# Mutating a nanobody against PilZ

The target is the pilus assembly protein PilZ from Pseudomonadota.

Target sequence: MTIENENTSTSAQPDKRSEHRTPMKCKLKVSHPSIGDQIVTTRDISDGGVFLLTENIPMPPVGTVVQGQVQGMGETAPVLKMKIVRMEPAGIGLKFIS

Starting nanobody, numbered sequentially along the chain: AVQLQASGGGFVQPGGSLRLSCAASGFTFSLYNMGWFRQAPGKEREFVSAITHIGGRTYYADSVKGRFTISRDNSKNTVYLQMNSLRAEDTATYYCAAAFFGSIGLGNPESYHYWGQGTQVTVSS

Backbone model:
Amino acid sequence: MTIENENTSTSAQPDKRSEHRTPMKCKLKVSHPSIGDQIVTTRDISDGGVFLLTENIPMPPVGTVVQGQVQGMGETAPVLKMKIVRMEPAGIGLKFIS
Amino acid sequence: AVQLQASGGGFVQPGGSLRLSCAASGFTFSLYNMGWFRQAPGKEREFVSAITHIGGRTYYADSVKGRFTISRDNSKNTVYLQMNSLRAEDTATYYCAAAFFGSIGLGNPESYHYWGQGTQVTVSS
Repeated sequence: MTIENENTSTSAQPDKRSEHRTPMKCKLKVSHPSIGDQIVTTRDISDGGVFLLTENIPMPPVGTVVQGQVQGMGETAPVLKMKIVRMEPAGIGLKFIS
Repeated sequence: AVQLQASGGGFVQPGGSLRLSCAASGFTFSLYNMGWFRQAPGKEREFVSAITHIGGRTYYADSVKGRFTISRDNSKNTVYLQMNSLRAEDTATYYCAAAFFGSIGLGNPESYHYWGQGTQVTVSS
């Protein structure tokens, strides 16, 4: 219903930090040599990124590229490359890069 | 098996309108960005329009802005392309395609994991 509300954005406006984020809860396997394979839950997603709930799992620093793969689908989901761009107590924000 | 079935093409005079539909099955539609591409004989496939998996953003090639509107209905697993003010240069086979929600560069065909077989649009000159 509200599909077209973004279609005219042109950009003189400073920084559209209000990239739309939609709550989404799914299981994602995050992989990197420093953490191995870790199963975490997404909190929300946007066009360009995802926030992962990582609580007690130590994560590599901002700037690190990790792989992610959504779990529980009827078929094997594509492997995503993502860069950690933000760390918070509840988890990490990532930007898709591939 | 994954299927993207495009329909709604046909013959139309310049200035006319068509609405394309693409019905999806075999995958979780709400986790995929959807795109429309087109290819005329002897030309490379080109980006037409895309819509994000949650419907929050739409994208259009410059040649179609203001004339074409993409939309989706996740309850029907269907993406649409409303084409108005059609021109002869819009004549092409139109393909729908699906890209998993983490894909970037939705104008790039290589970002798309599944492709439909297309529907022909012919605009008389």

All structures and changes in binding described here come from prediction, not measurement.

## Leu31Phe and Gly107Asp

How does Leu31Phe with Gly107Asp look for the nanobody's binding?

Result: Promising, as predicted binding improves. In CDR1, Phe31 rests against target Met24 and Met73, as leucine does, and the pose shifts. Position 107 in CDR3 has no stable contact with either side chain. An aromatic ring may suit the flexible methionines, though neither mutation is tested alone. This variant becomes the template, the best design so far and the basis for the next comparison.

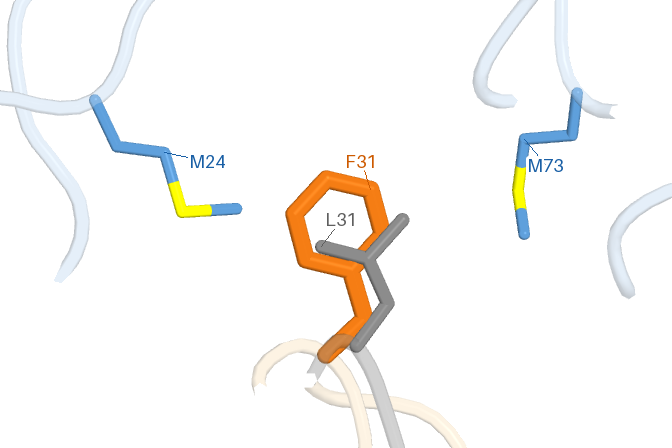
Leu31Phe beside target Met24 and Met73, with the old side chain gray, the new one orange and target residues blue. In every panel, a dashed line is a polar contact in that particular model; the text counts only contacts that most of the models share.

## Phe100Leu and Leu106Pro

True or false: a variant with Phe100Leu and Leu106Pro would outperform the template.

Result: False, the two are predicted to tie, so the template stays. In CDR3, Leu100 keeps target Val70 and Leu80 but gives up Met73, Ala77 and Pro78, while position 106 remains unengaged. New contacts in the shifted pose may compensate: binder Phe31 and Phe101 reach target Cys26, and binder Tyr32 reaches target Met73.

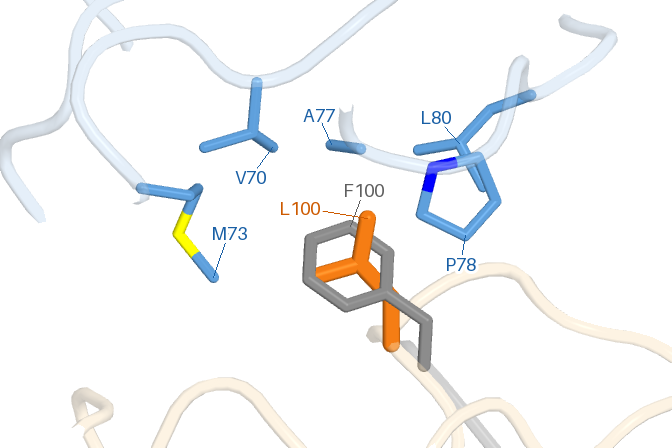
Phe100Leu among target Val70, Met73, Ala77, Pro78 and Leu80.

## Phe31Ile and Tyr59Trp

What is the net effect of adding Phe31Ile and Tyr59Trp?

Result: A net loss in predicted binding. The variant cannot be placed reliably on the target. Removing the ring from target Met24 and Met73 is a plausible cause, but so is adding bulk at CDR2 position 59, where tyrosine has no lasting contact.

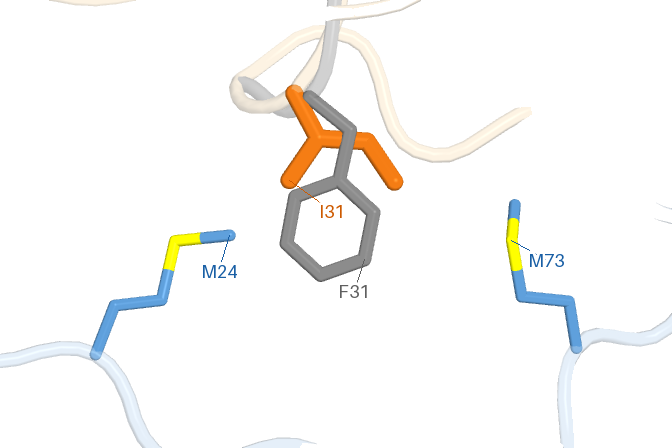
Phe31Ile laid onto the template's pose, near target Met24 and Met73.

## Phe101Tyr

Does Phe101Tyr give a better binder, a worse one or an equivalent one?

Result: A worse binder, by prediction. Phe101 in CDR3 nestles among target Ile45, Val70, Leu80 and Phe96, whereas the variant has no dependable pose. Tyrosine adds only a hydroxyl, which is probably costly to bury in such nonpolar surroundings.

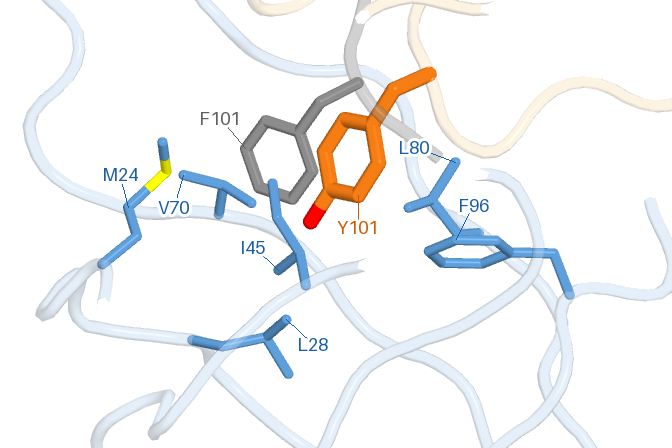
Phe101Tyr among target Met24, Leu28, Ile45, Val70, Leu80 and Phe96.

## Gly55Ser and Thr58Pro

How do Gly55Ser and Thr58Pro look for binding?

Result: Favorable; computed binding improves, and both CDR2 mutations enter the template. Unlike glycine, Ser55 lies against target His20 and hydrogen-bonds to target Asp47 through both backbone and side chain. As the pose shifts, binder Ile54 gains target Ile45 and trades packing against Asp47 for a backbone hydrogen bond. Pro58 loses threonine's bond to the target Glu6 backbone and only grazes Asn7. The new bonds may explain the gain, although proline could also stiffen the loop.

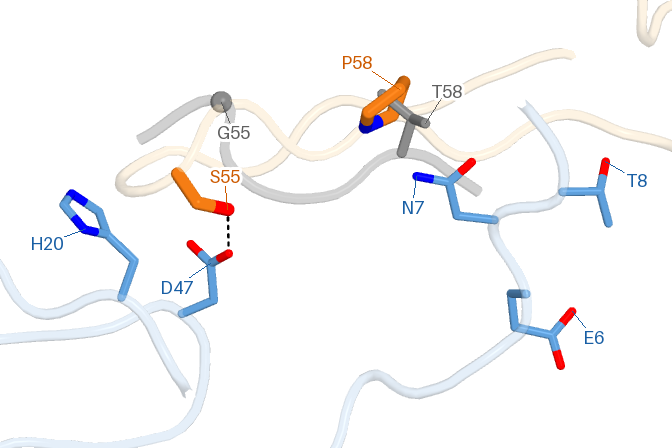
Thr58Pro and Gly55Ser with target Glu6, Asn7, Thr8, His20 and Asp47.

## Phe31Val

True or false: Phe31Val would bind better than the template.

Result: False, it is expected to underperform. Valine only brushes target Met24 and Met73, where phenylalanine sits snugly. This suggests that position 31 needs reach as well as hydrophobicity.

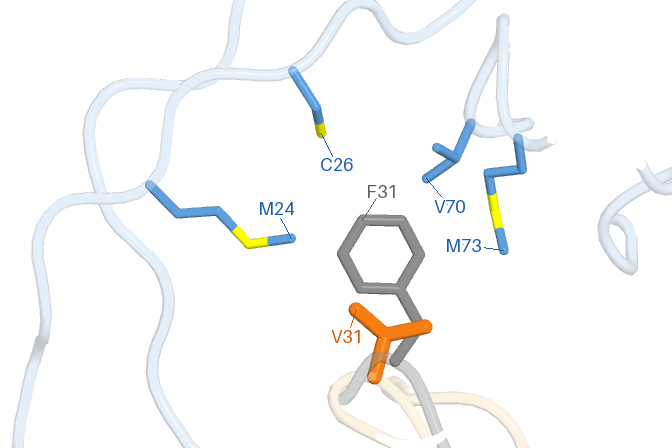
Phe31Val near target Met24, Cys26, Val70 and Met73.

## Ile54Leu and His113Trp

What is the net effect on binding of Ile54Leu with His113Trp?

Result: A predicted net loss. Leu54 retains target Thr22, Ile45 and Ser46 and the backbone bond to Asp47. In CDR3, Trp113 adds target Ala77 to histidine's contact with Pro78. Binder Ser55 slips off target His20, but otherwise the contacts offer little explanation.

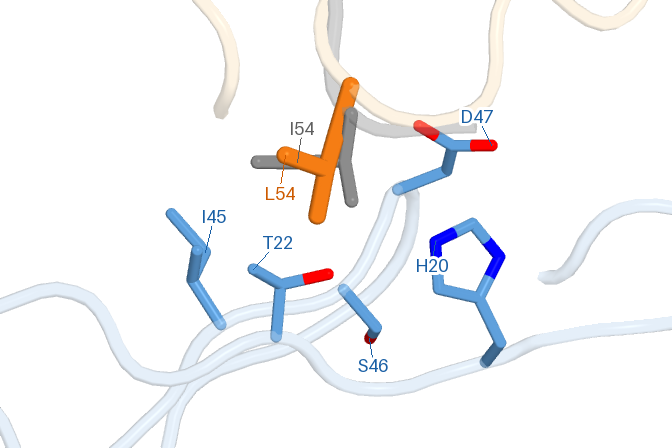
Ile54Leu with target His20, Thr22, Ile45, Ser46 and Asp47.

## Gly26Arg

Is Gly26Arg better, worse or equivalent?

Result: Equivalent in modelled binding, and not retained. Gly26 in CDR1 skims target Glu75, but arginine finds no steady partner despite its positive charge. Elsewhere, binder His53 gains target Ile45 while binder Phe31 loses target Met73, perhaps an even trade.

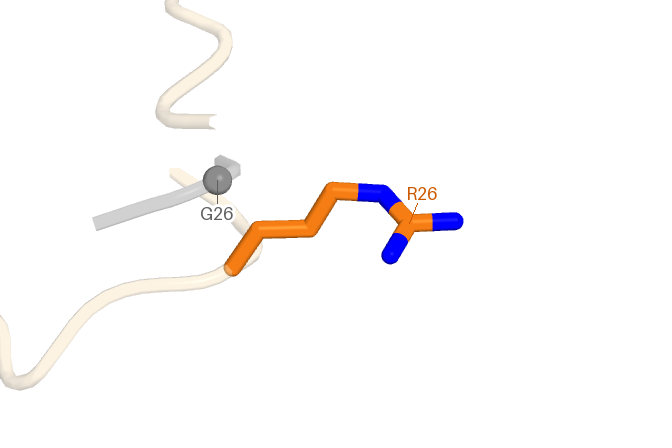
Gly26Arg, with no target residue close enough to draw.

## Tyr32Asp

What is the outlook for binding with Tyr32Asp?

Result: Poor; predicted binding deteriorates. This CDR1 position loses its faint contact with target Glu75, the pose shifts, and binder Phe31 parts from target Met73. Aspartate may be repelled by the glutamate, or the tyrosine ring may help support the loop.

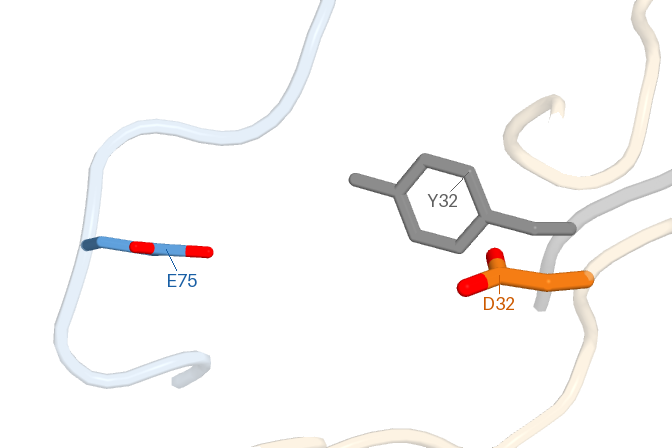
Tyr32Asp near target Glu75.

## Gly102His

True or false: the Gly102His variant would beat the template.

Result: False, it is predicted to bind less well. Gly102 in CDR3 lightly touches target Phe96 and Ser98, and histidine presses against Phe96. In the altered pose, target Asp47 gains a backbone bond with binder Ser103 but loses the one from binder Ile54. Glycine's small size or flexibility may be what lets both loops settle.

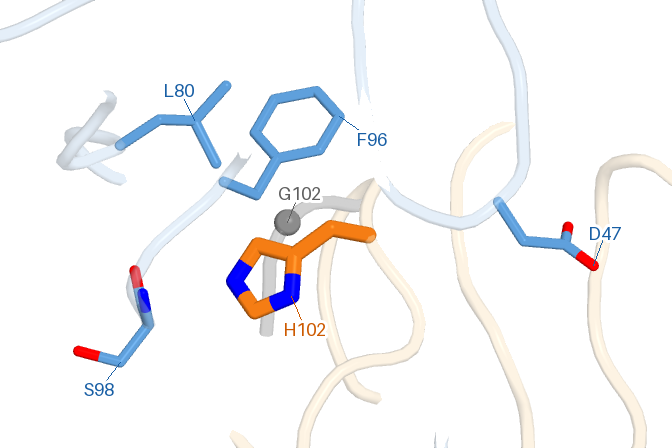
Gly102His with target Asp47, Leu80, Phe96 and Ser98.

## Ile54Asp and Gly102Val

On balance, what do Ile54Asp and Gly102Val do to binding?

Result: They bring a large predicted loss, with no trustworthy pose. Aspartate would put a negative charge near target Asp47, where isoleucine fits against target Thr22, Ile45 and Ser46. Valine may also crowd position 102, and the two effects cannot be separated.

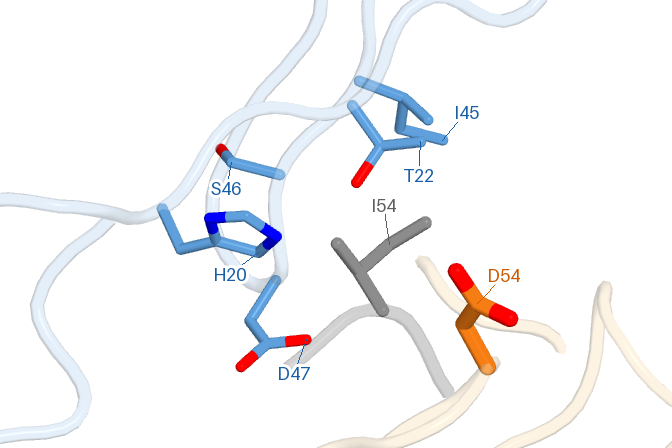
Ile54Asp laid onto the template's pose, near target His20, Thr22, Ile45, Ser46 and Asp47.

## Gly105Arg

How does Gly105Arg rate: better, worse or equivalent?

Result: A better binder in the prediction, so it becomes the template. Neither residue at this CDR3 position holds a steady contact, and binder Ser55 loses its packing against target His20. The contacts do not explain the gain.

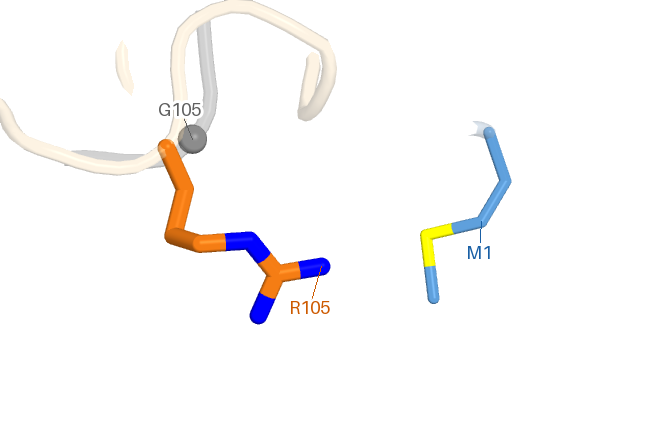
Gly105Arg near target Met1.

## Ile54Val

How does Ile54Val look for binding?

Result: Promising; modelled binding improves, and the template takes on Val54. Valine keeps target Thr22, Ile45 and Ser46 and the backbone bond to Asp47, and adds His20. With the shift in pose, binder His53 also meets target Ile45. A smaller side chain that still branches near the backbone may let CDR2 sit closer.

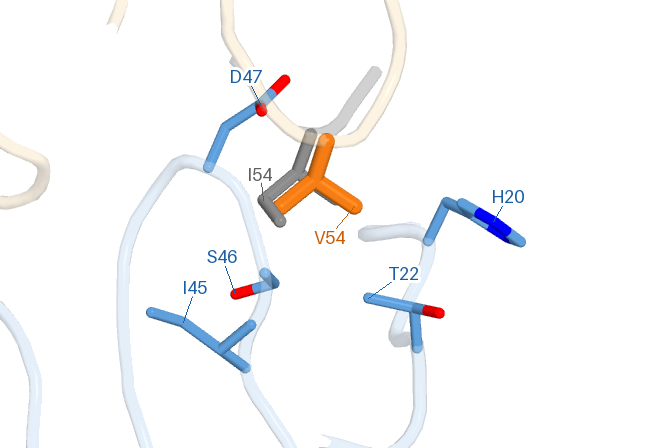
Ile54Val with target His20, Thr22, Ile45, Ser46 and Asp47.

## Leu106Val and Asp107Thr

True or false: Leu106Val with Asp107Thr would outperform the template.

Result: False, the computed outcome is a tie, and neither is kept. Position 106 loses a glancing contact with target Ile3, and position 107 leaves target Met1. Binder Ile104 exchanges packing against target Ile97 and Ser98 for a backbone bond with Ser98. The lost contacts may be worth little, or the new bond may offset them.

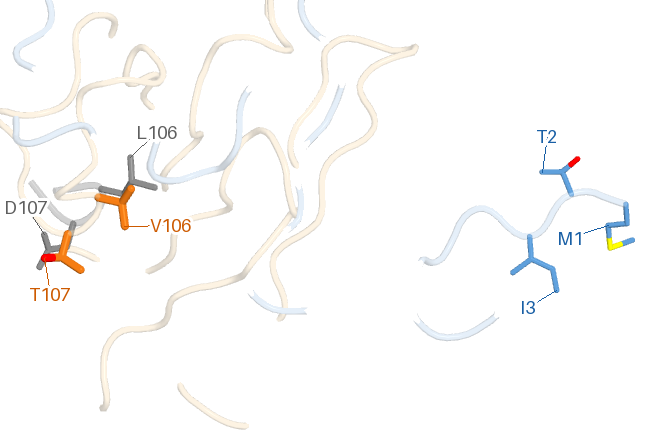
Asp107Thr and Leu106Val near target Met1, Thr2 and Ile3.

## Ser55Gly and Arg105Leu

What is the net effect when the template receives Ser55Gly and Arg105Leu?

Result: A large net loss in predicted binding. Gly55 keeps the backbone bond to target Asp47 but lacks serine's side-chain bond and its contact with target His20. Position 105 grazes target Ser98 instead of Thr2, and binder Ile104 comes off target Phe96. The missing hydroxyl is a likely contributor, though losing Arg105 may matter too.

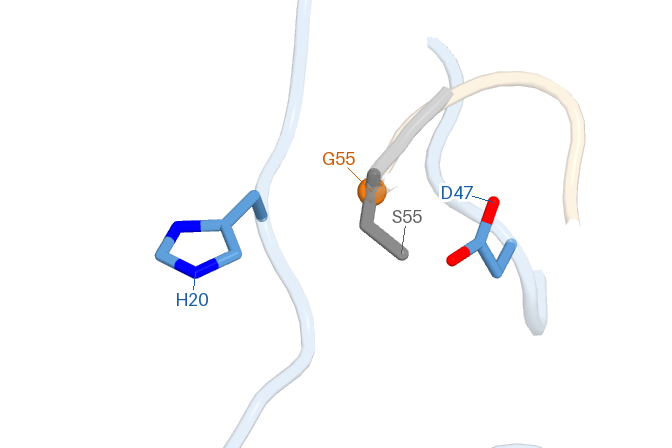
Ser55Gly beside target His20 and Asp47.

## Ser55Gly and Tyr59Arg

Is a variant with Ser55Gly and Tyr59Arg better, worse or equivalent?

Result: A far worse binder, as modelled. Gly55 holds neither His20 nor Asp47 of the target, and Arg59 loses tyrosine's contact with target Ile3. Binder Val54 loses target Ile45 and its bond to Asp47, while binder Phe101 leaves target Met24. A second steep drop with Gly55 points to the serine, without isolating it.

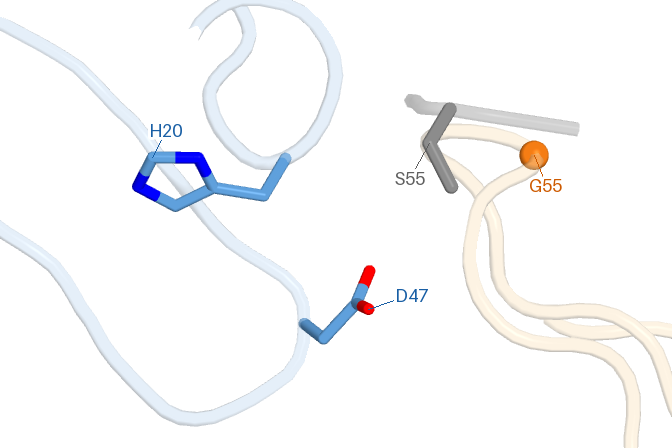
Ser55Gly with target His20 and Asp47.

## Ser55Tyr and Arg57Leu

How do Ser55Tyr and Arg57Leu look for binding?

Result: Very poor; predicted binding falls sharply. Tyr55 keeps target His20 and reaches Arg17 and Ser46, but of the bonds to target Asp47 only the backbone one survives. Leu57, also in CDR2, gives up arginine's packing and hydrogen bond with target Glu6 and merely brushes Asp47. Binder Val54 loses target His20 and Thr22. Tyrosine's added contacts apparently cannot make up for these losses.

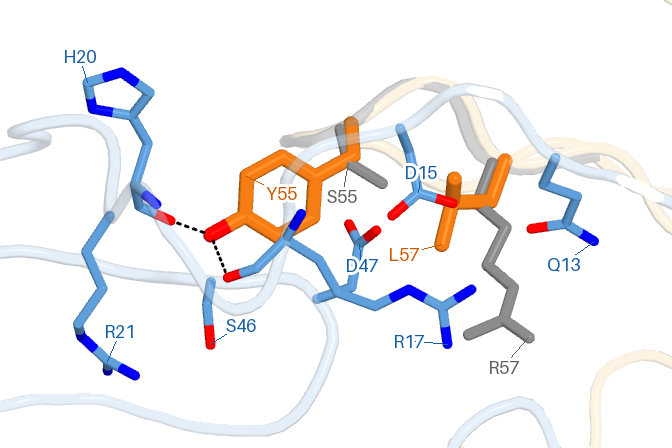
Ser55Tyr and Arg57Leu with target residues including Arg17, His20, Ser46 and Asp47.

## His53Asp

True or false: His53Asp would bind better than the template.

Result: False, it is expected to fall short. His53 in CDR2 leans on target Ile45, whereas aspartate sits near the like charge of target Asp47. Repulsion probably drives the shift in pose, in which binder Val54 loses target His20.

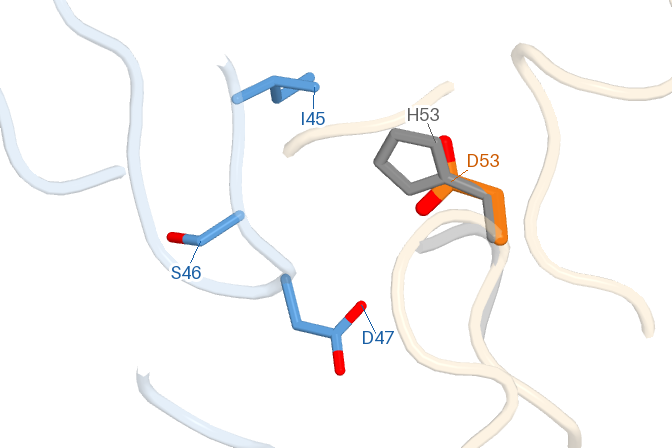
His53Asp near target Ile45, Ser46 and Asp47.

## What does PilZ want from a binder?

The best design carries Leu31Phe, Ile54Val, Gly55Ser, Thr58Pro, Gly105Arg and Gly107Asp. It is predicted to bind far better than the starting nanobody, with a confidently modelled interface.

Final sequence: AVQLQASGGGFVQPGGSLRLSCAASGFTFSFYNMGWFRQAPGKEREFVSAITHVSGRPYYADSVKGRFTISRDNSKNTVYLQMNSLRAEDTATYYCAAAFFGSIRLDNPESYHYWGQGTQVTVSS

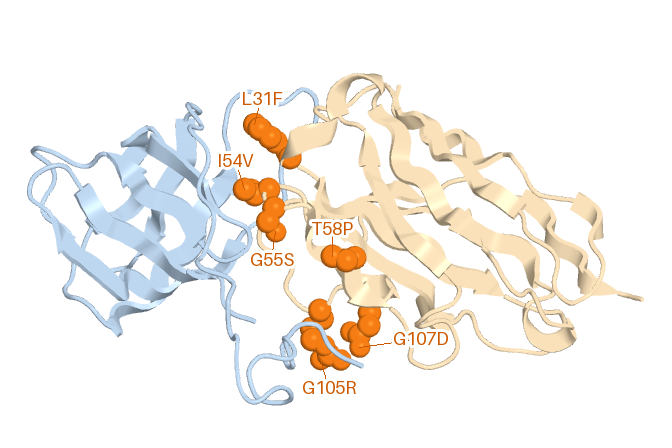
The final complex, with the target pale blue, the binder pale orange and the mutated side chains as orange spheres.

The predictions favor nonpolar rings against the target's hydrophobic surface: binder Phe31 at target Met24, and binder Phe101 among target Ile45, Val70, Leu80 and Phe96. Binder Phe100 covers the adjoining patch, though leucine appears tolerable there.

Around target Asp47, they favor a compact CDR2 that donates hydrogen bonds, with hydroxyls at binder Thr52 and Ser55 and a small branched side chain at Val54. Binder Arg105 is also preferred, for reasons the contacts leave open.

They disfavor a short side chain at binder position 31, a hydroxyl on the ring at 101, and aspartate near the target's acidic residues, as at 32, 53 and possibly 54. Every variant replacing binder Gly102 or Ser55 is also predicted to bind worse, although most carry a second mutation.